The target was the Co-chaperone DjlA N-terminal domain-containing protein from Flavobacteriia.

Target sequence: MKNNDWTREEFLAYVLLYAAHCDYFEDSAELNFILSKVDDKTFHRIHTEVVVDAEDQKLDKIQQYVSENNLSQSEKEAIIRDIKNVFFADGTVDIFEKNLFAVLKKIIG

Starting minibinder sequence: SKALIKRLKFEYERKRHRFIMTGIVIRNLEPFNPGGDEAVLRNIRKLYRGMKKLRAEINILAAILAELLN

In silico complex, binder last:
């Protein structure tokens, strides 16, 4: 599948589902948050894509979208806030999550 | 029992996933640090220690699962 053909909404879904999957499983609160941001058809299509993509390919796909699309500063800030909500909803964060979030902030922002 | 085996398989796969993800995070932190910033190096060292611990735990879980499935 061509990752360069994502819409803005599909990109957001991919990034948020990537963040939700970092612990190998997704809780329902994280999935409900993502569904509040993207429509149902986009969510399910992109969820399948995230699940089937090779793990080492996922960050490269995110980076490629950002490099090939001109996200506004406002869009970048909103995406980063949404990622933060997925990672840090319970207020507890380990060294892995801190550094993955830092990587995503660098890629996007 | 069947429930124990399912639980241990889940923990095994969860730890393998985190091990892979941590390696990916390290690879993506290194390009941020061409000048050898000490804060980034400290974080990378912490992540490598985490991977070492995960490998040990993965090996223990694999051994337990091998006994239970035998």
């Amino acid at each position: 599948m061509k990752n360069n053909d994502w819409t803005r909404e599909e990109f957001l879904a991919y990034v948020l589902l990537y963040a939700a999957h970092c612990d190998y499983f997704e809780d329902s609160a994280e999935l409900n948050f993502i569904l509040s941001k993207v429509d149902d058809k986009t969510f399910h299509r992109i969820h399948t894509e995230v699940v089937v993509d090779a793990e080492d390919q996922k960050l490269d796909k995110i980076q490629q979208y950002v490099s090939e699309n001109n996200l506004s500063q406002s869009e970048k800030e909103a995406i980063i806030r949404d990622i933060k909500n997925v990672f840090f909803a319970d207020g507890t964060v380990d060294i892995f999550e801190k550094n993955l979030f830092a990587v995503l902030k660098k890629i996007i922002g | 029992s069947k429930a124990l085996i399912k639980r241990l398989k889940f923990e095994y796969e969860r730890k393998r996933h985190r091990f892979i993800m941590t390696g990916i995070v390290i690879r993506n932190l290194e390009p941020f640090n061409p000048g050898g910033d000490e804060a980034v190096l400290r974080n990378i060292r912490k992540l490598y220690r985490g991977m070492k611990k995960l490998r040990a735990e993965i090996n223990i879980l694999a051994a337990i699962l091998a006994e239970l499935l035998n």

Every structure and outcome below reflects a computational prediction of the interface, not a measurement.

The first mutant, with alanine in place of the binder's Leu29, scored below the starting sequence, which remained the parent. From helix 1, leucine had rested against the target's Asn99 and Val103, whereas alanine only grazed Val103. The shorter side chain probably left this patch poorly covered.

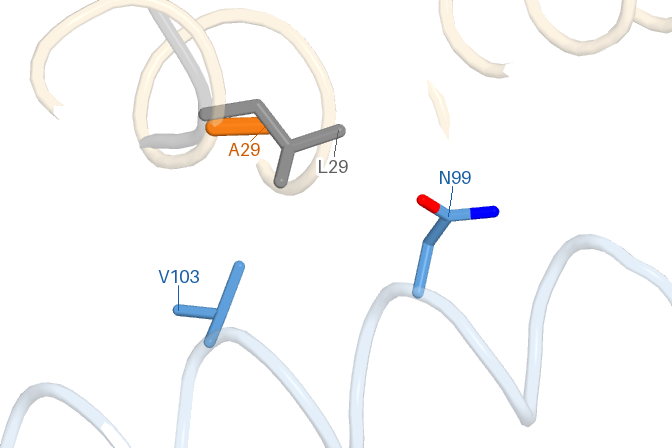
Alanine in place of binder Leu29 near target Asn99 and Val103, with the old side chain in gray, the new one in orange and target residues in blue. The close-ups each come from a single predicted structure, whose polar contacts are dashed; the text follows the consensus of the predictions, so the two can differ.

Aspartate in place of the binder's Arg18 scored far below the parent sequence. This helix 1 arginine had formed salt bridges with target Asp23 and Asp94 and lain against Phe96. The mutant could not be placed reliably on the target, plausibly because a negative charge facing those aspartates turned attraction into repulsion.

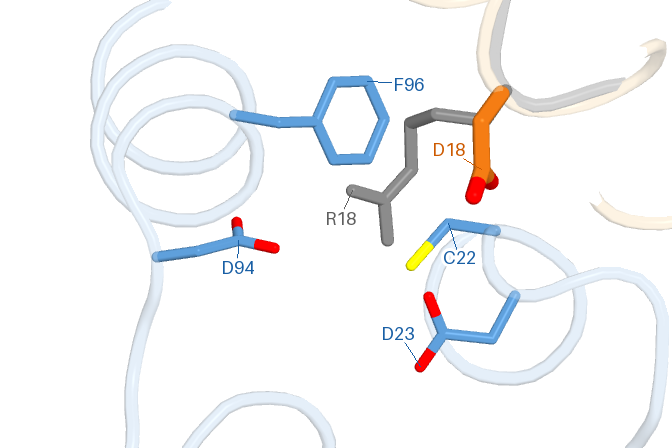
Aspartate in place of binder Arg18, overlaid on the earlier design's pose, with target Cys22, Asp23, Asp94 and Phe96.

With lysine in place of Arg55, the binder scored about level with the parent sequence, and the change was not kept. Neither side chain at this helix 2 position made a lasting contact with the target.

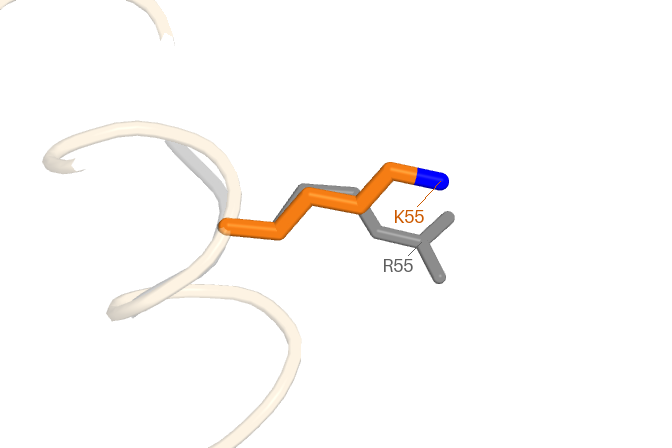
Lysine in place of binder Arg55, with no target residue near enough to be drawn.

Tryptophan in place of the binder's Asn28 outperformed the parent sequence in silico and was carried forward. Asparagine had reached from helix 1 to target Val103 alone. Tryptophan kept that contact and extended across Leu59, Asp60, Gln63 and Ile107, suggesting that its broad ring covered a partly hydrophobic surface that the small amide had left open.

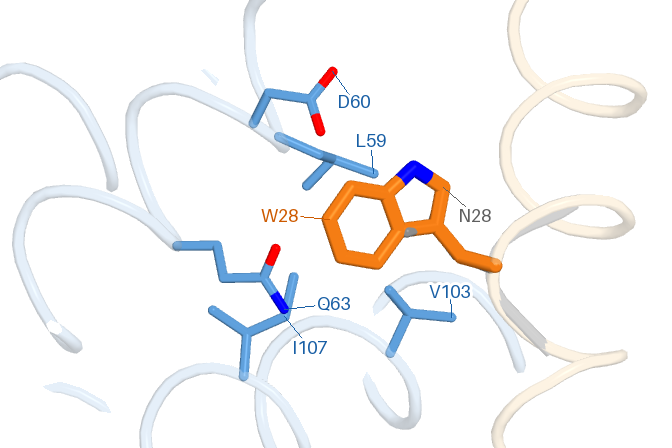
Tryptophan in place of binder Asn28, among target Leu59, Asp60, Gln63, Val103 and Ile107.

The next mutant of the binder combined histidine in place of Phe10, lysine in place of Arg14, alanine in place of Val25 and arginine in place of Lys46. It scored far below the parent sequence. His10 kept target Phe25 but lost Tyr24, and Lys14 only skimmed that loop. Ala25 gave up valine's contacts with target Phe96, Asn99 and Leu100, while Arg46 still met Ile95. Elsewhere, binder His17 lost its hydrogen bond to the target's Cys22 backbone, and binder Leu47 left target Ile95. Thinner packing was a likely cause, though no single change could be blamed.

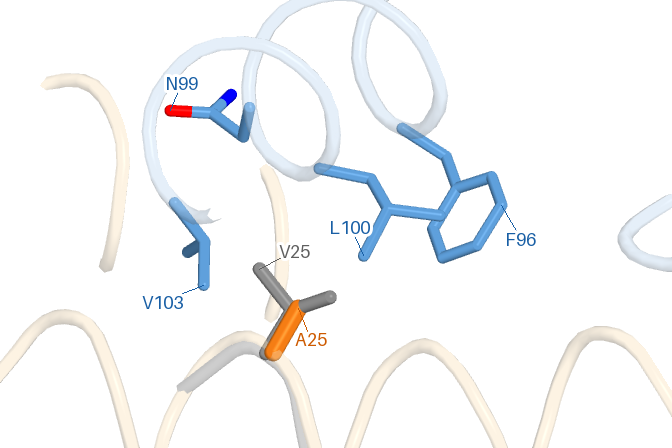
Alanine in place of binder Val25, with target Phe96, Asn99, Leu100 and Val103.

Tyrosine in place of the binder's Glu13 made little difference in silico, so the parent sequence stayed. Both side chains leaned from helix 1 onto target Tyr24. A hydrogen bond appeared between binder Asn43 and target Asn99 without evident benefit.

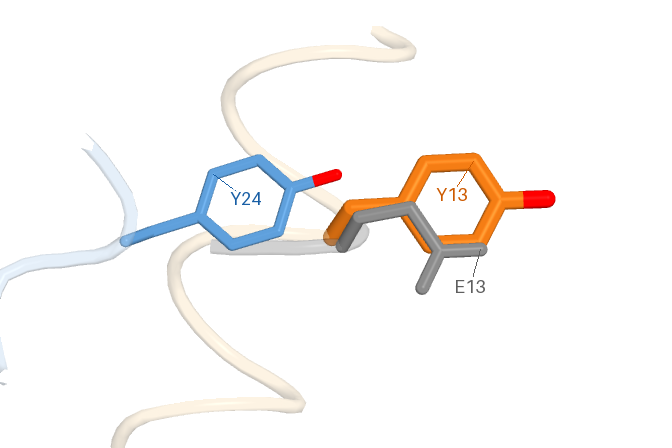
Tyrosine in place of binder Glu13, beside target Tyr24.

A mutant with aspartate in place of the binder's Met21 underperformed the parent sequence in silico. Methionine, on helix 1, had nestled among target Tyr18, Cys22, Glu55 and Phe96. Aspartate retained only Glu55 and Phe96 and brought its negative charge close to the glutamate's, a probable source of repulsion. Binder His17 also lost its hydrogen bond to the target's Cys22 backbone.

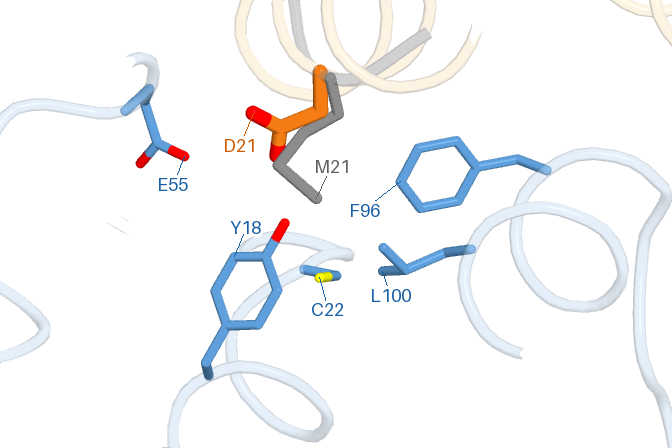
Aspartate in place of binder Met21, with target Tyr18, Cys22, Glu55, Phe96 and Leu100.

Tyrosine in place of Arg18, threonine in place of Ile24 and leucine in place of Phe32, all on binder helix 1, together scored far below the parent sequence. Tyrosine lay against target Asp23 and Phe96 but could not replace the salt bridge to Asp94. Threonine largely lost isoleucine's contact with target Glu55 and Asp56, while leucine preserved those with Val103 and Lys106. The lost charge and packing may both have mattered, and a hydrogen bond gained between binder Asn43 and target Asn99 did not compensate.

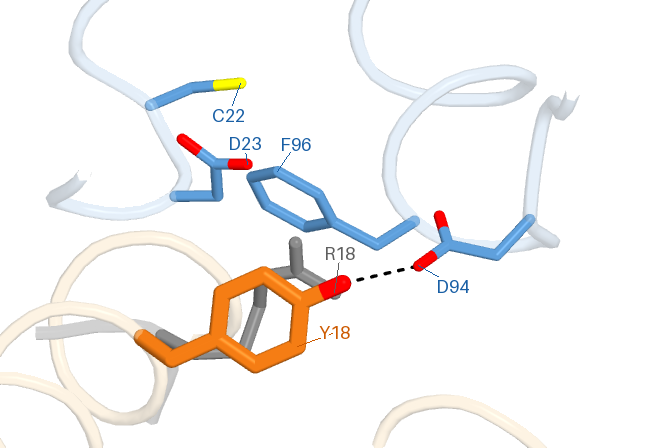
Tyrosine in place of binder Arg18, with target Cys22, Asp23, Asp94 and Phe96.

The binder next received lysine in place of Phe10, aspartate in place of Asn43 and lysine in place of Arg55. This mutant scored above the parent sequence and replaced it. On helix 2, Asp43 kept the contacts with target Ile95 and Asn99, adding a salt bridge to Lys98 and a hydrogen bond to Asn99. Lys10 only brushed target Phe25, where phenylalanine had covered Tyr24 and Phe25, and Lys55 stayed clear of the target. The new charge pair was the likeliest explanation, although Asp43 was not tested alone.

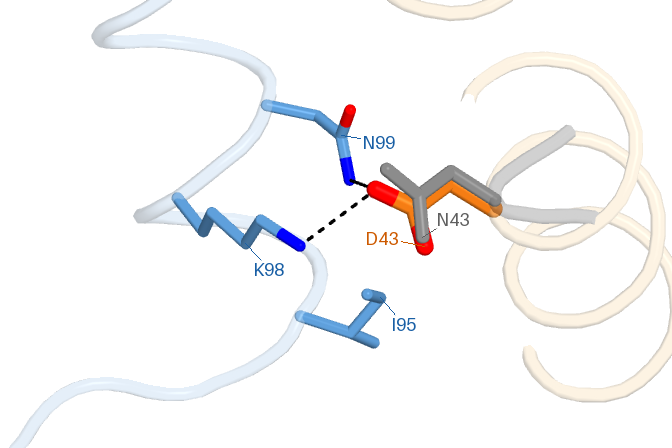
Aspartate in place of binder Asn43, with target Ile95, Lys98 and Asn99.

On its own, tyrosine in place of the binder's Arg18 scored below the new parent sequence. The ring touched target Asp23 and Phe96, but the salt bridges to Asp23 and Asp94 were gone, and binder Leu47 slipped off target Phe96. Aromatic packing appeared to be a poor substitute for positive charge here.

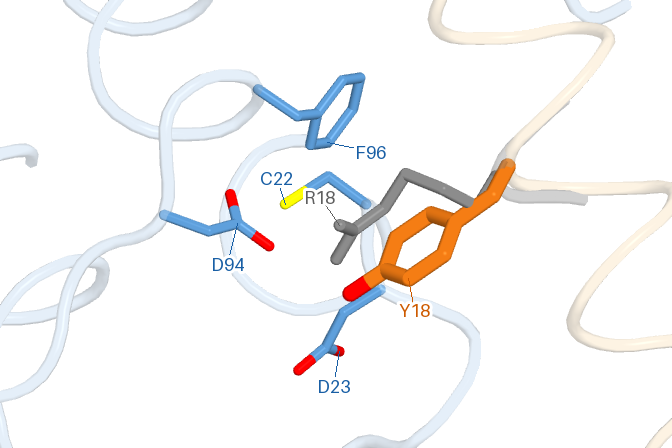
Tyrosine in place of binder Arg18, near target Cys22, Asp23, Asp94 and Phe96.

A binder carrying glutamine in place of Glu13, proline in place of Arg18, arginine in place of Lys46 and valine in place of Leu47 underperformed the parent sequence in silico by a wide margin. The original residues had engaged target Asp23, Tyr24, Asp94, Ile95, Phe96 and Asn99, but no dependable arrangement emerged for the mutant. Proline removed the arginine's charge and may have distorted helix 1, though its effect could not be separated from the others.

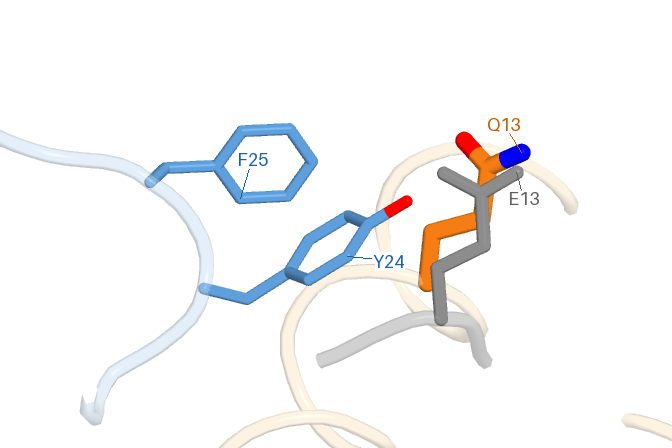
Glutamine in place of binder Glu13, overlaid on the earlier design's pose, with target Tyr24 and Phe25.

Valine in place of Arg18, leucine in place of Met21 and glutamine in place of Asp43 left the binder scoring far below the parent sequence. Its position on the target was too uncertain to show whether leucine could take over methionine's contacts. Removing the charges that had paired with target Asp23, Asp94 and Lys98 plausibly deprived both helices of their anchors.

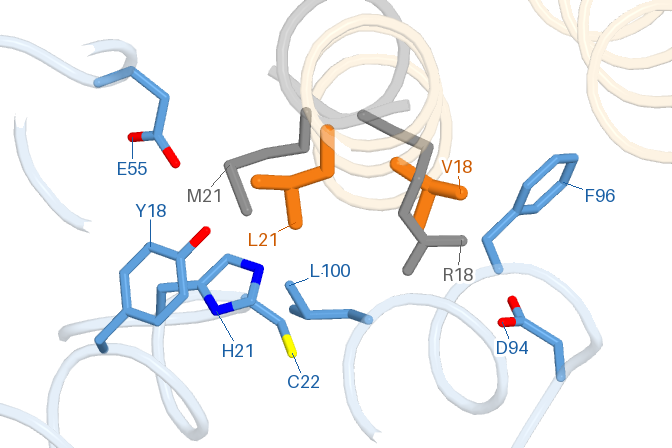
Leucine in place of binder Met21 and valine in place of binder Arg18, with target residues including Tyr18, Cys22, Glu55, Asp94 and Phe96.

Tyrosine in place of Glu13, tyrosine in place of Phe19 and glutamate in place of Ala63 gave a binder that scored on a par with the parent sequence and was not retained. Position 13 still met target Tyr24. Positions 19, on helix 1, and 63, on helix 2, had no consistent target partner before or after.

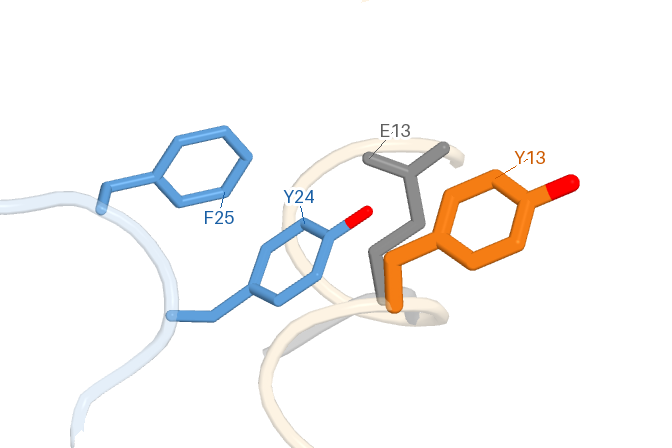
Tyrosine in place of binder Glu13, with target Tyr24 and Phe25.

Another mutant put leucine in place of Lys10, isoleucine in place of Arg14, tryptophan in place of Arg18 and aspartate in place of Phe32 along binder helix 1. It underperformed the parent sequence in silico. Leu10 and Ile14 both picked up target Tyr24, but Trp18 lay against target Asp23 and Phe96 without salt bridges, and Asp32 abandoned target Val103, Lys106 and Ile107. Binder His17 traded its backbone hydrogen bond with target His21 for one with Tyr24, and binder Leu47 lost target Phe96. The added loop packing apparently did not offset these losses.

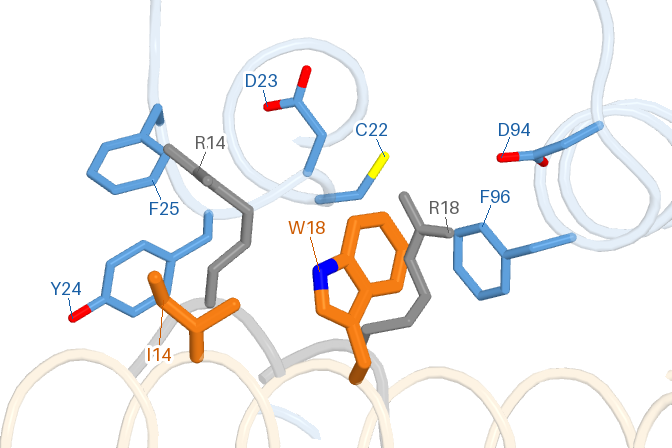
Tryptophan in place of binder Arg18 and isoleucine in place of binder Arg14, with target Cys22, Asp23, Tyr24, Phe25, Asp94 and Phe96.

Histidine in place of the binder's Arg27 scored much like the parent sequence, which was kept. The helix 1 arginine had made only glancing contact with target Asp56, so little seemed to be lost when histidine made no persistent contact.

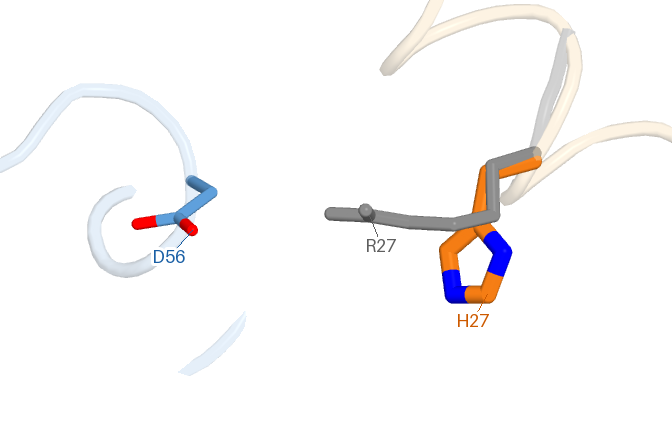
Histidine in place of binder Arg27, near target Asp56.

With lysine in place of Ala3, tyrosine in place of Glu13, lysine in place of Pro31 and asparagine in place of Gly50, the binder outperformed the parent sequence in silico. All four changes were carried forward. Lys3 stayed off the target, and Tyr13 kept target Tyr24. Lys31 came lightly against target Asp60 and Gln63, as Asn50 did against target Ile95, while binder Phe32 lost target Val103. These contacts did not explain the gain. Replacing proline and glycine might have steadied the helices, but neither change was isolated.

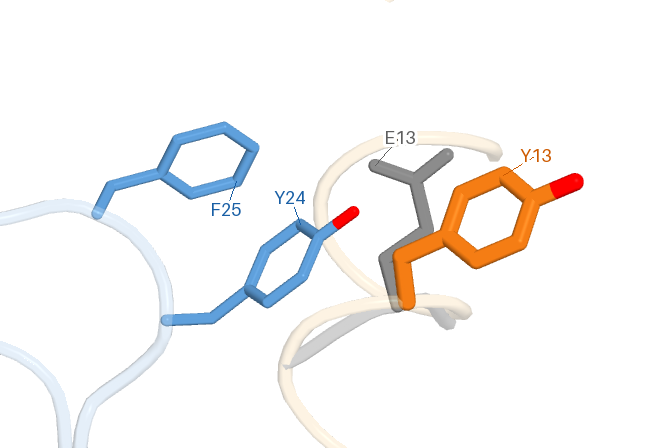
Tyrosine in place of binder Glu13, alongside target Tyr24 and Phe25.

Arginine in place of Met21, glycine in place of Asp43 and arginine in place of Lys46 produced a binder that scored below the parent sequence. Arg21 formed a salt bridge with target Glu55 and hydrogen bonds to the backbone of target Tyr18 and His21. Gly43, however, lost the salt bridge to target Lys98 and the hydrogen bond to Asn99, while Arg46 stayed on target Ile95. Binder His17 gained a hydrogen bond to target Glu55 but left Tyr24, and binder Leu47 left target Phe96. Losing Asp43 may have outweighed the new bonds, or Arg21 may itself have fitted poorly.

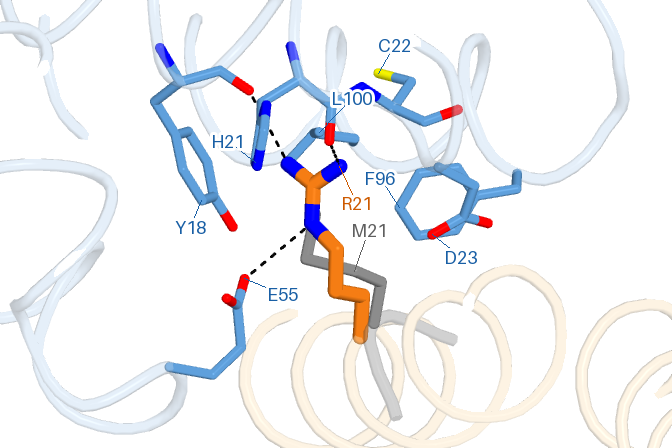
Arginine in place of binder Met21, with target Tyr18, His21, Cys22, Asp23, Glu55, Phe96 and Leu100.

Glycine in place of the binder's Met21 scored about the same as the parent sequence and was not adopted. Methionine's contacts with target Tyr18, Cys22, Glu55 and Phe96 shrank to a faint touch on Phe96, so contacts alone did not account for the result. This tolerance suggested that aspartate had suffered here more from its charge than from lost packing.

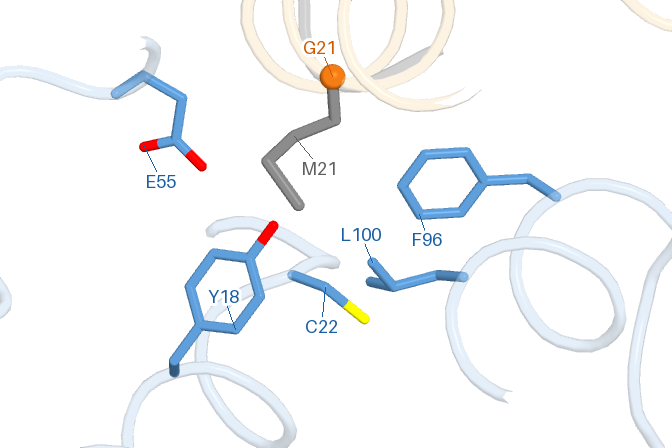
Glycine in place of binder Met21, with target Tyr18, Cys22, Glu55, Phe96 and Leu100.

The best design overall differed from the start by carrying Lys3, Lys10, Tyr13, Trp28, Lys31, Asp43, Asn50 and Lys55. It scored far above the starting sequence, and its interface was predicted with confidence.

Final sequence: SKKLIKRLKKEYYRKRHRFIMTGIVIRWLEKFNPGGDEAVLRDIRKLYRNMKKLKAEINILAAILAELLN

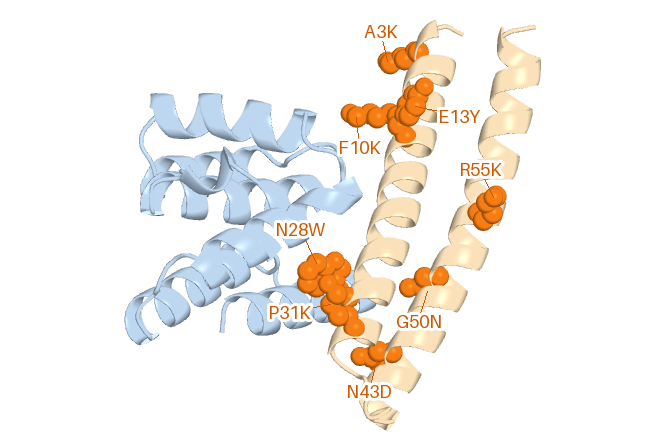
The whole final complex, with the target in pale blue, the binder in pale orange and side chains that differ from the start as orange spheres.

Against this target, the predictions favored arginine at binder position 18, pairing with target Asp23 and Asp94 beside Phe96. Every mutant that replaced it underperformed, including those with aromatic substitutes. They also favored a large aromatic residue at position 28, where tryptophan spanned target Leu59, Val103 and Ile107, and leucine over alanine at 29. Evidence from combined changes supported aspartate at 43, facing target Lys98 and Asn99, and substantial hydrophobic side chains at 24, 25 and 32. In the modelled interface, binder His17 also hydrogen bonded to the target's His21 backbone and binder Leu47 covered target Ile95 and Phe96, though neither was varied alone.

Binder positions 13, 27 and 55 tolerated the changes tried, and position 21 accepted glycine despite methionine's extensive contacts. The predictions argued against acidic residues at 18 or 21, where the target presented negative charges of its own, and less directly against proline or glycine at the salt-bridging positions and small or polar residues along the hydrophobic face at 24, 25 and 32.